Designing an antibody Fv against the IGFBP N-terminal domain of bovine CCN family member 2

The surface this antibody covers on CCN family member 2 is a short hydrophobic strand running into a loop rich in glycine and cysteine, with prolines, arginines and a histidine around the edges. All structures and binding effects described here are computed predictions, and none has been measured.

Target sequence: QDCSAPCQCPAGPAPRCPAGVSLVLDGCGCCRVCAKQLSELCTERDPCDPHKGLFCDFGSPANRKIGVCTAK

Starting heavy and light chains: VH: QVQLVQSGAEVKKPGASVKVSCKASGYTSTYYFMNWVRQAPRQGLEWMGMINTSNGFTRYAQKFKDRVTMTRDTSTSTVYMELSSLRSEDTAVYYCARLPYPIIPSYDDDYWGQGTLVTVSS VL: DIVMTQTPLSLSVTPGQPASISCRSSESLLVDYDNTLLYWYLHKPGQPPQLLIYLASNRYSGVPDRFSGSGSGTDFTLKISRVEAEDVGVYYCMQNVQVPWTFGGGTKVEIK

A model of the two together, with the target as the first chain:
Amino acid sequence: QDCSAPCQCPAGPAPRCPAGVSLVLDGCGCCRVCAKQLSELCTERDPCDPHKGLFCDFGSPANRKIGVCTAK
Amino acid sequence: QVQLVQSGAEVKKPGASVKVSCKASGYTSTYYFMNWVRQAPRQGLEWMGMINTSNGFTRYAQKFKDRVTMTRDTSTSTVYMELSSLRSEDTAVYYCARLPYPIIPSYDDDYWGQGTLVTVSS
Amino acid sequence: DIVMTQTPLSLSVTPGQPASISCRSSESLLVDYDNTLLYWYLHKPGQPPQLLIYLASNRYSGVPDRFSGSGSGTDFTLKISRVEAEDVGVYYCMQNVQVPWTFGGGTKVEIK
Repeated sequence: QDCSAPCQCPAGPAPRCPAGVSLVLDGCGCCRVCAKQLSELCTERDPCDPHKGLFCDFGSPANRKIGVCTAK
Repeated sequence: QVQLVQSGAEVKKPGASVKVSCKASGYTSTYYFMNWVRQAPRQGLEWMGMINTSNGFTRYAQKFKDRVTMTRDTSTSTVYMELSSLRSEDTAVYYCARLPYPIIPSYDDDYWGQGTLVTVSS
Repeated sequence: DIVMTQTPLSLSVTPGQPASISCRSSESLLVDYDNTLLYWYLHKPGQPPQLLIYLASNRYSGVPDRFSGSGSGTDFTLKISRVEAEDVGVYYCMQNVQVPWTFGGGTKVEIK
């Protein structure tokens, strides 16, 4: 699982996100990241914006490591 | 609206384990973290850890790392916290809680279960 | 771990009187140029805790404007301009900058 590595975050301040983009905890509960938006690529670690009802759709087969942020 | 409903109060002896459930009513497949926070008698709130409900990954406070296990069952929208090797000091009310993980929380990014009293006595 | 220290431990206030609660963190809670991850919670008797203030100074949805937060870095204050009977409970500051997330020791507010 991608989250098994030790938690290490880039040095310095958390990223400044564009207007309307949520700054969220990554999927491993480790670092603050700007949430992915509709149609952007996402992963288990790089989540989609929760305030816009987006989820990371990995498609079929379900074992893919990269998904696309999709509105439900 | 999401609501969090926890399992009922438990009485345990030292050395036993307890597993508390937290069922989300109105849960969606939206990515979020479920936290567990406890409060011992006459003490403050103490964060124990959290689980990412979409991928099952956990982060535990070091104090509990060797004794706590958090799991989820996506089919029933339920999260579990199991605490083993119980001691009298583990007597507390245990809460599941969605705490803000977007730094600017919306109106539904903070909500708590009703709490579960776990009493550990010999 | 980031230690959160609250003062006072308790307040006994006359209704309509202001109240002020201090929280000091052992490390800066600033995570970017503008955002300080300091939260205030109220734990009322018989209810689970509820969020009052996020990012040190912002009122959460539904929170009355008599509650205000201030501070930066390591030094934070929650103020209640006019305490009402429904404000009784224990107030906690909390940080979620780093694991473990930690709460202050609490400040009990009572009506006398």

Numbering is sequential along each chain, with no antibody scheme applied. At the start, heavy CDR-H3 lies along target L23 to L25, CDR-H1 and CDR-H2 surround target G27, and the light chain reaches target A14, R16 and R32. Each step is made on, and compared with, the best design so far, which I call the parent.

Step 1 combines heavy I to S at position 104, light D to N at position 32 and light V to L at position 97. As for this set, the binder ends up with about the same predicted binding. Heavy S104 hydrogen bonds to target H51, the light L97 backbone bonds to target R32, and light N32 still rests on target A14. The added bonds bring no clear gain, so the parent stays.

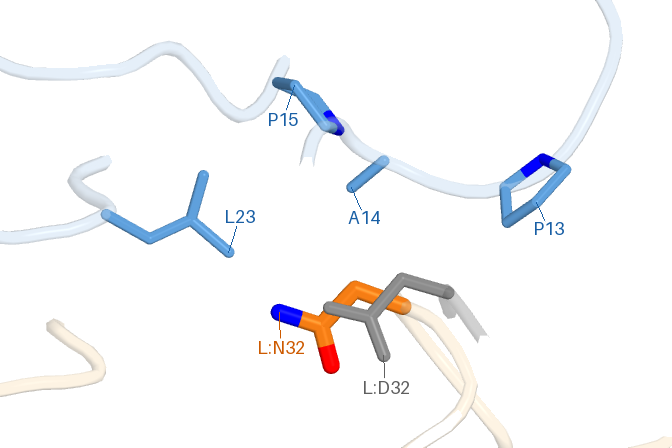
Light D to N at position 32, with the old side chain gray, the new one orange and target P13, A14, P15 and L23 blue. Only one of the repeated predictions is pictured each time, with dashes for its possible hydrogen bonds; some don't hold up in repeat predictions, and the text doesn't count them.

Step 2 makes heavy F to N at position 57, P to D at position 105 and D to I at position 109. No effect on affinity is expected. Heavy N57 trades packing on target C28 for a hydrogen bond to the target G27 backbone, while both CDR-H3 replacements lose touch with target H51. Gains and losses may cancel, and nothing is carried forward.

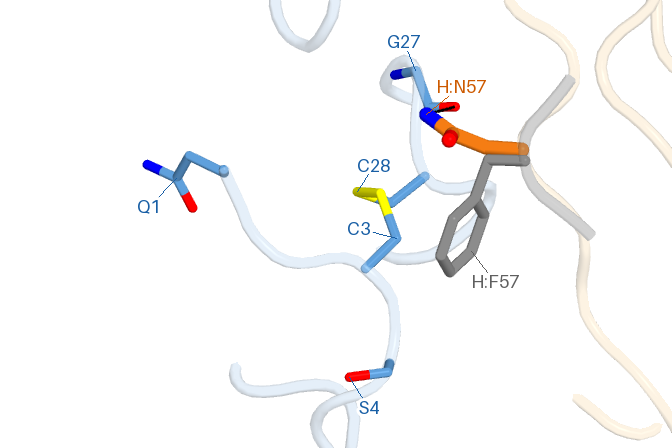
Heavy F to N at position 57, near target C3, G27 and C28.

Step 3 brings heavy T to E at position 28, Y to W at position 101 and I to E at position 103. The change probably hurts predicted binding. Heavy E103 gains a salt bridge with target R32, but positions 101 and 103 lose their backbone pairing with target L25 and L23. Heavy E28 makes no lasting contact. The new charge pair may not repay the loosened grip on the strand.

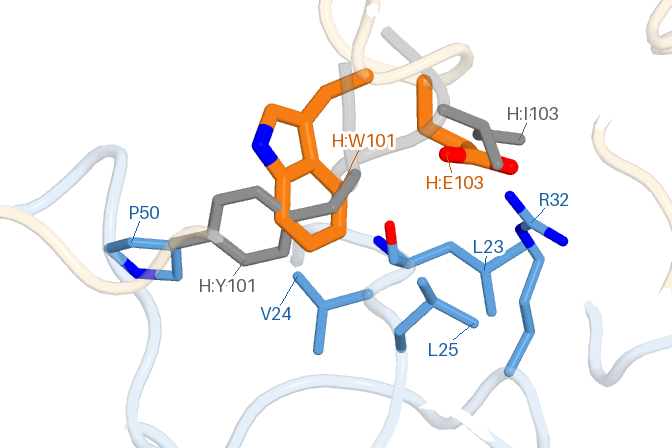
Heavy Y to W at position 101 and I to E at position 103, with target L23, V24, L25 and R32.

In step 4, when heavy F to N at position 57 is introduced alone, the modelled complex is weaker. Asparagine again keeps target C3 and bonds to the target G27 backbone, but leaves target C28. In this parent, a broad ring against the cysteines seems worth more than that bond, which suggests the other replacements in step 2 offset a cost.

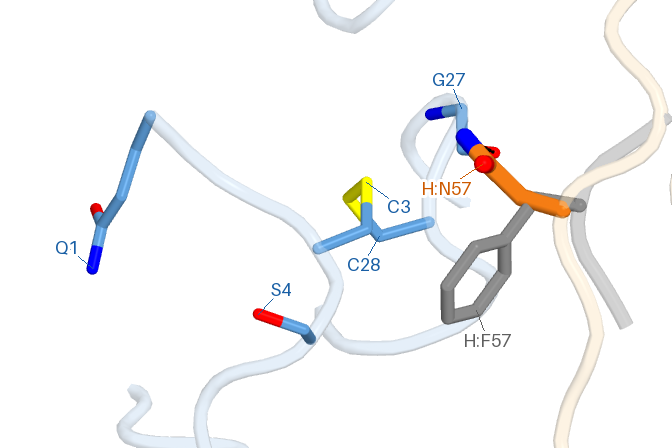
Heavy F to N at position 57, beside target C3, S4, G27 and C28.

Step 5 joins heavy N to Q at position 55, heavy Y to L at position 101 and light V to S at position 99. The binder ends up binding worse in the prediction. Heavy Q55 loses the bond to target G27, heavy L101 packs on target L25 without backbone pairing, and light S99 sits clear of the target. The pose shifts, and heavy Y31 loses its bonds to the target backbone. The blame cannot be divided among the replacements.

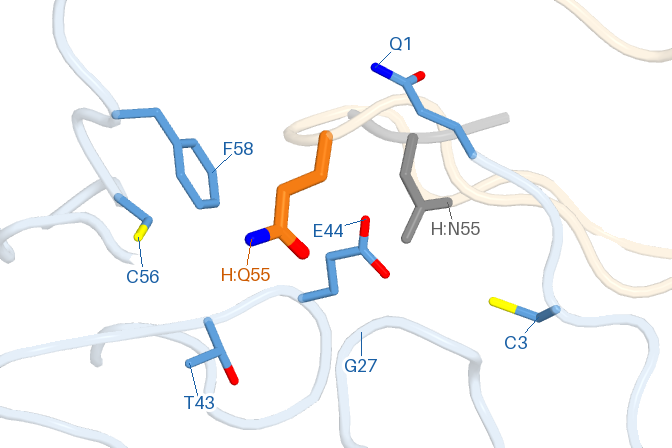
Heavy N to Q at position 55, with target G27, T43 and E44.

Step 6 makes heavy Y to F at position 101, light Y to E at position 33 and light V to L at position 97. The predicted effect on affinity is beneficial, and this becomes the parent. Heavy F101 still packs on target V24 and L25, though its backbone pairing goes. Light E33 takes over the salt bridge to target R16 from light D34, and the light L97 backbone bonds to target R32. A nonpolar ring on the strand and an acid beside arginine both make chemical sense, but the credit belongs to the set.

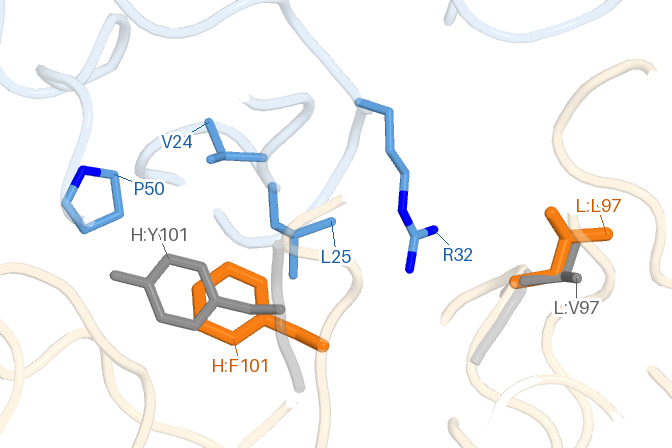
Heavy Y to F at position 101 and light V to L at position 97, with target V24, L25, R32 and P50.

Step 7 tries heavy Y to V at position 31, F to W at position 101 and P to V at position 102. The change probably hurts computed binding. Heavy W101 pairs with the target L25 backbone, and heavy V102 lies against target V24 and H51. However, heavy V31 gives up tyrosine's bonds to the backbone of target L25, D26 and G27 and its packing on P47 and P50, which may outweigh those gains.

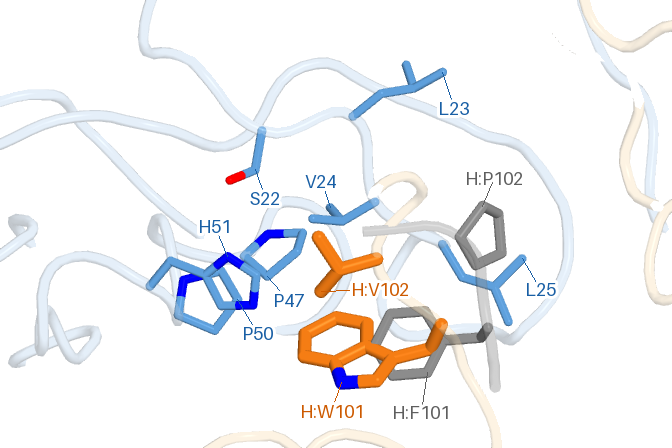
Heavy F to W at position 101 and P to V at position 102, with target V24, L25, P50 and H51.

In step 8, when heavy F to N at position 57, heavy P to A at position 102 and light D to N at position 32 are introduced, the complex is predicted to be about as tight. Heavy N57 swaps packing on target C28 and E44 for the G27 bond. Heavy position 102 moves from target R32 to V24, heavy F101 regains backbone pairing, and light N32 only grazes the target. It looks like an even trade, and the parent stays.

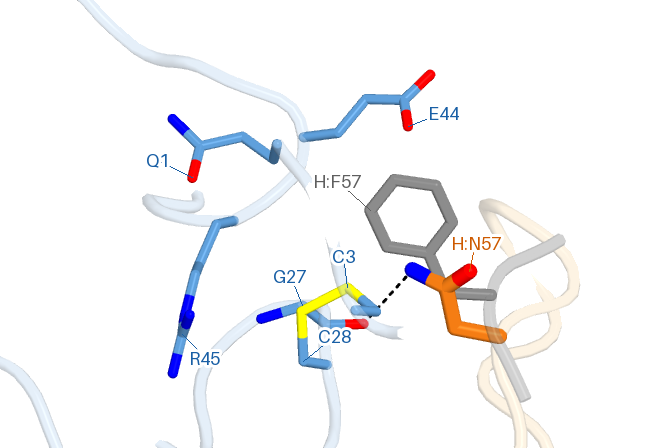
Heavy F to N at position 57, with target C3, G27, C28 and E44.

Step 9 combines heavy Y to R at position 31, N to H at position 55 and I to M at position 104. With these, predicted binding ends up far worse. Heavy R31 keeps only the packing on target P50, and heavy H55 loses the bond to the target E44 backbone. The heavy M104 backbone gains a bond to target H51, apparently small compensation for the lost tyrosine network.

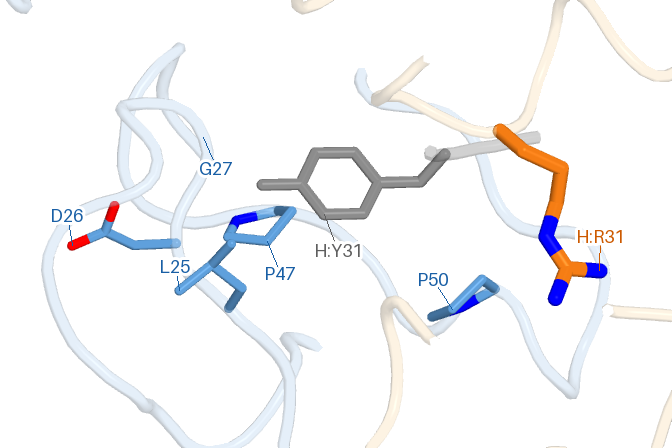
Heavy Y to R at position 31, with target L25, D26, G27, P47 and P50.

Step 10 makes heavy F to Y at position 101, heavy I to S at position 104 and light L to Y at position 97. The expected effect on affinity is strongly detrimental. Local contacts do not explain it: heavy Y101 adds hydrogen bonds to target L25 and R32, light Y97 keeps its backbone bond, and heavy S104 stays peripheral. Farther away, heavy T30 and Y31 lose bonds to target L54 and G27 respectively, which may contribute.

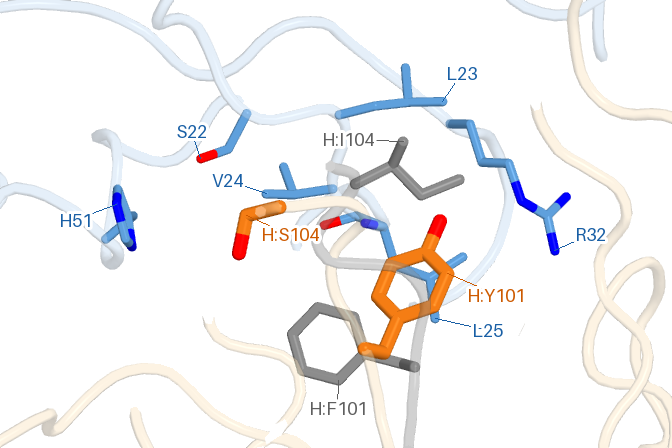
Heavy F to Y at position 101 and I to S at position 104, with target S22, V24, L25, R32 and H51.

Step 11 isolates heavy I to S at position 104. The change is neutral for predicted binding and is not kept. Serine hydrogen bonds to target S22, which isoleucine only brushes, but such a bond may merely replace one to water. This points to the other replacements, or the combination, as the trouble in step 10.

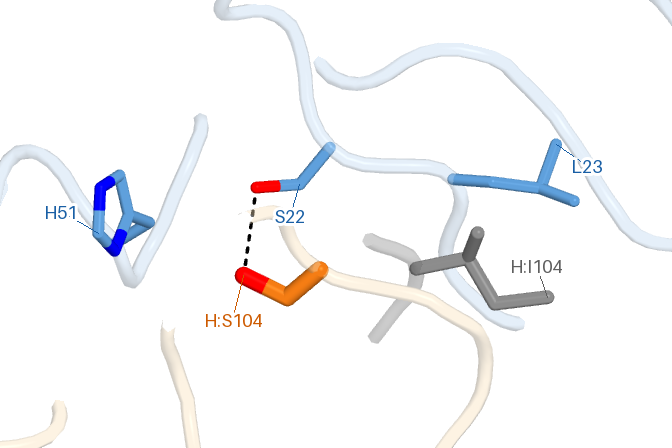
Heavy I to S at position 104, with target S22, L23 and H51.

In step 12, when heavy Y to I at position 31, heavy I to V at position 103 and light V to F at position 31 are introduced, the modelled complex is far weaker. Heavy I31 loses the tyrosine's hydrogen bonds, and heavy position 103 moves from target H51 to V24 and P50. Light F31 abandons backbone pairing with target A14 to lie on target L23 to L25 and R32. The whole pose shifts, and the new packing seems a poor substitute for the lost anchors.

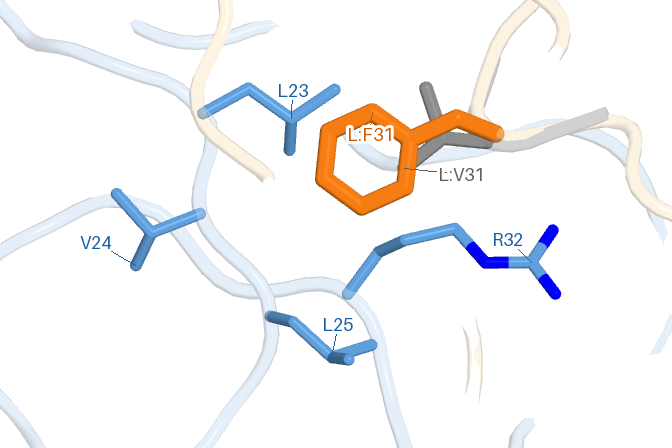
Light V to F at position 31, with the old binder laid onto the new pose beside target L23, V24, L25 and R32.

Step 13 joins heavy F to N at position 57, heavy I to Y at position 104 and light N to G at position 96. The binder is expected to end up binding about as well as before. Heavy N57 bonds to target G27, heavy Y104 packs on and pairs with target L23, and light G96 keeps the backbone bond to target R32. The light chain loses its bonds to target A14 and R16, perhaps cancelling the gains.

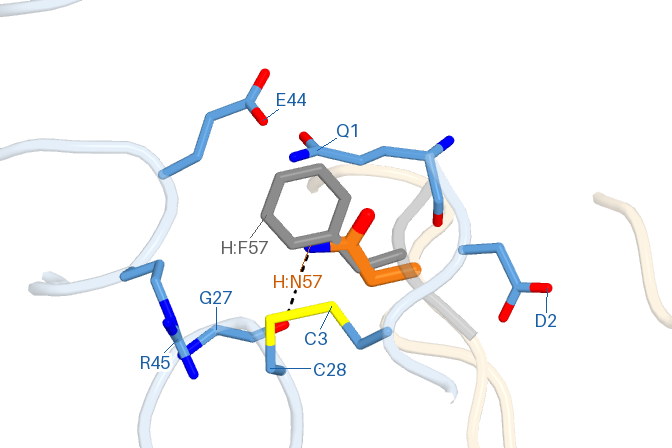
Heavy F to N at position 57, among target Q1, C3, G27, C28 and E44.

Step 14 tries heavy Y to F at position 31, heavy T to Y at position 58 and light Q to Y at position 98. The computed effect on affinity is detrimental. Heavy F31 packs broadly but no longer bonds to the backbone of target L25 to G27. Heavy Y58 engages the target's N-terminal residues, and light Y98 stays out of contact. The missing hydroxyl is a plausible cause, though it is not tested alone.

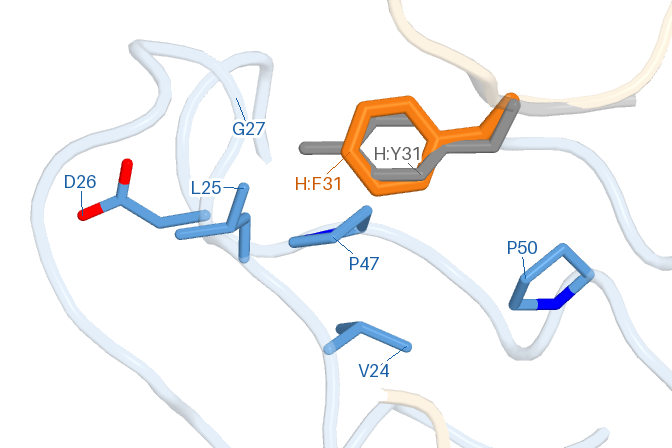
Heavy Y to F at position 31, with target V24 to G27, P47 and P50.

Step 15 is heavy I to T at position 104. The change probably hurts predicted binding. Threonine settles against target S22, while heavy N55 and F57 lose packing on target E44 and heavy T30 leaves target G53. Since serine is tolerated here, the local contact offers no clear explanation.

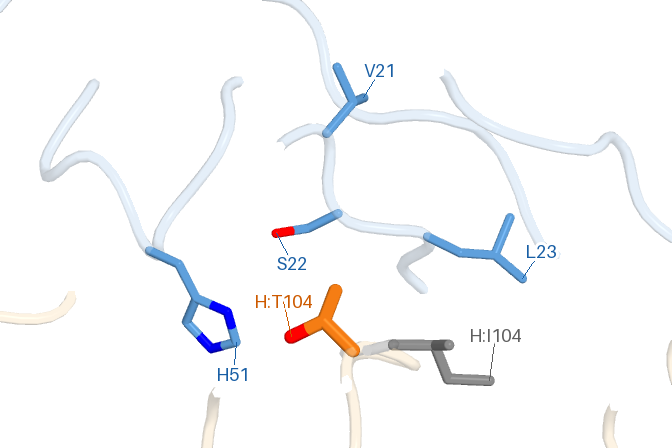
Heavy I to T at position 104, with target V21, S22, L23 and H51.

In step 16, when heavy T to Y at position 30, heavy T to L at position 58 and light L to E at position 97 are introduced, the predicted complex is weaker. Heavy Y30 keeps target K72 but loses G53 and the L54 backbone bond. Heavy L58 pairs with target C3, and light E97 retains the backbone bond to target R32 without forming a salt bridge. Heavy N55 also lets go of target G27, so lost hydrogen bonds may be the cost.

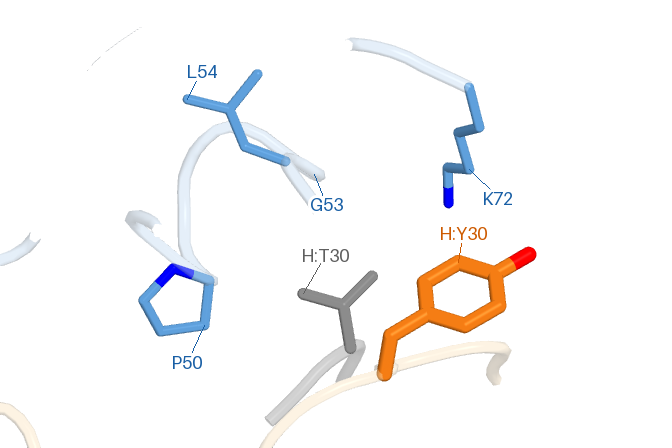
Heavy T to Y at position 30, with target P50, G53, L54 and K72.

Step 17 combines heavy F to N at position 57, P to A at position 102 and Y to P at position 107. Here the binder ends up with better predicted binding and becomes the parent. Heavy N57 bonds to target G27, heavy A102 leaves target R32, and heavy F101 regains target L25 pairing and P50 packing. Heavy position 107 has no lasting contact before or after. Proline might shape CDR-H3 favorably, but the similar step 8 also carries a light replacement, so the comparison does not isolate it.

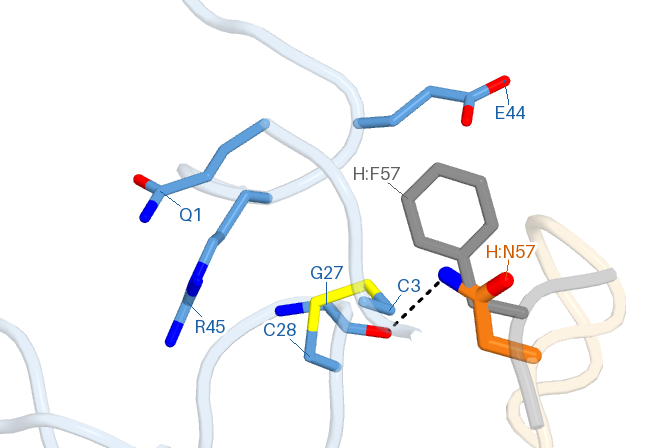
Heavy F to N at position 57, next to target C3, G27, C28 and E44.

Step 18 makes heavy Y to V at position 31, light V to A at position 31 and light L to W at position 37. Little effect on affinity is expected, and the parent stays. Position 31 loses its target contacts in both chains, while light W37 keeps the packing on target R32. Heavy Y32 now packs on target L25 and bonds to its backbone, possibly standing in for the missing tyrosine.

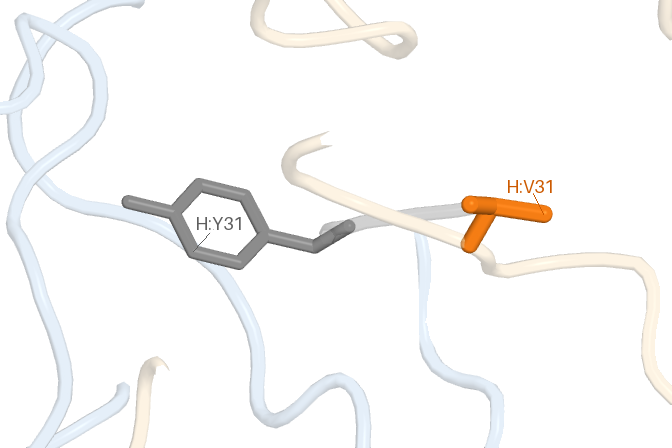
Heavy Y to V at position 31, with the old binder laid onto the new pose and no target residue near enough to draw.

Step 19 is heavy F to I at position 101. The change slightly helps predicted binding and is kept. Isoleucine gives up target V24 and P50 but holds both packing and backbone pairing with target L25, and heavy F33 and M50 gain contact with target G27 and L25 respectively. A beta-branched side chain favors an extended backbone, which may suit this strand edge.

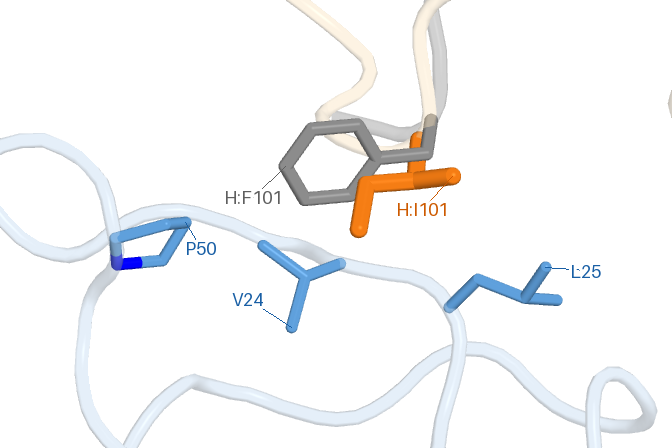
Heavy F to I at position 101, with target V24, L25 and P50.

The best design overall comes from step 19 and is predicted to bind far better than the start. It carries heavy N57, I101, A102 and P107 with light E33 and L97, and its interface is modelled with confidence.

Final heavy and light chains: VH: QVQLVQSGAEVKKPGASVKVSCKASGYTSTYYFMNWVRQAPRQGLEWMGMINTSNGNTRYAQKFKDRVTMTRDTSTSTVYMELSSLRSEDTAVYYCARLPIAIIPSPDDDYWGQGTLVTVSS VL: DIVMTQTPLSLSVTPGQPASISCRSSESLLVDEDNTLLYWYLHKPGQPPQLLIYLASNRYSGVPDRFSGSGSGTDFTLKISRVEAEDVGVYYCMQNLQVPWTFGGGTKVEIK

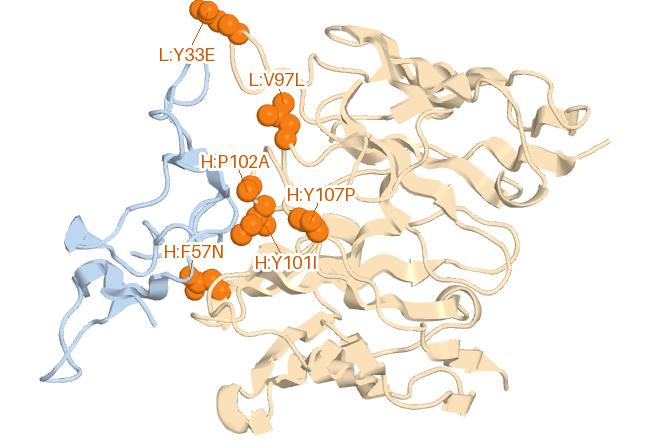
The whole final complex, with the target pale blue, the binder pale orange and side chains that differ from the start as orange spheres.

What the predictions favor against this target is hydrogen bonding to its backbone from L23 to C28, backed by nonpolar packing around its L25. Heavy I101 and I103 pair with the strand, while heavy F33, heavy M50 and light W101 help cover the leucine. At heavy 101, isoleucine slightly outdoes phenylalanine, and sets containing tryptophan or leucine tend to fare worse.

Around target G27, the predictions favor hydrogen bond donors: tyrosine at heavy 31, asparagine at heavy 52 and 55, and arginine at heavy 59. Asparagine at heavy 57 depends on its company, since it is unfavorable alone in the starting design. On the light chain, the favored arrangement is an acid near target R16 with backbone bonds to target A14 and R32.

Avoid removing heavy Y31 unless a neighbor can take over, and be wary of combinations that shift the pose. Extra contacts at the rim, as from heavy 58 or 104, do not by themselves signal better predicted binding.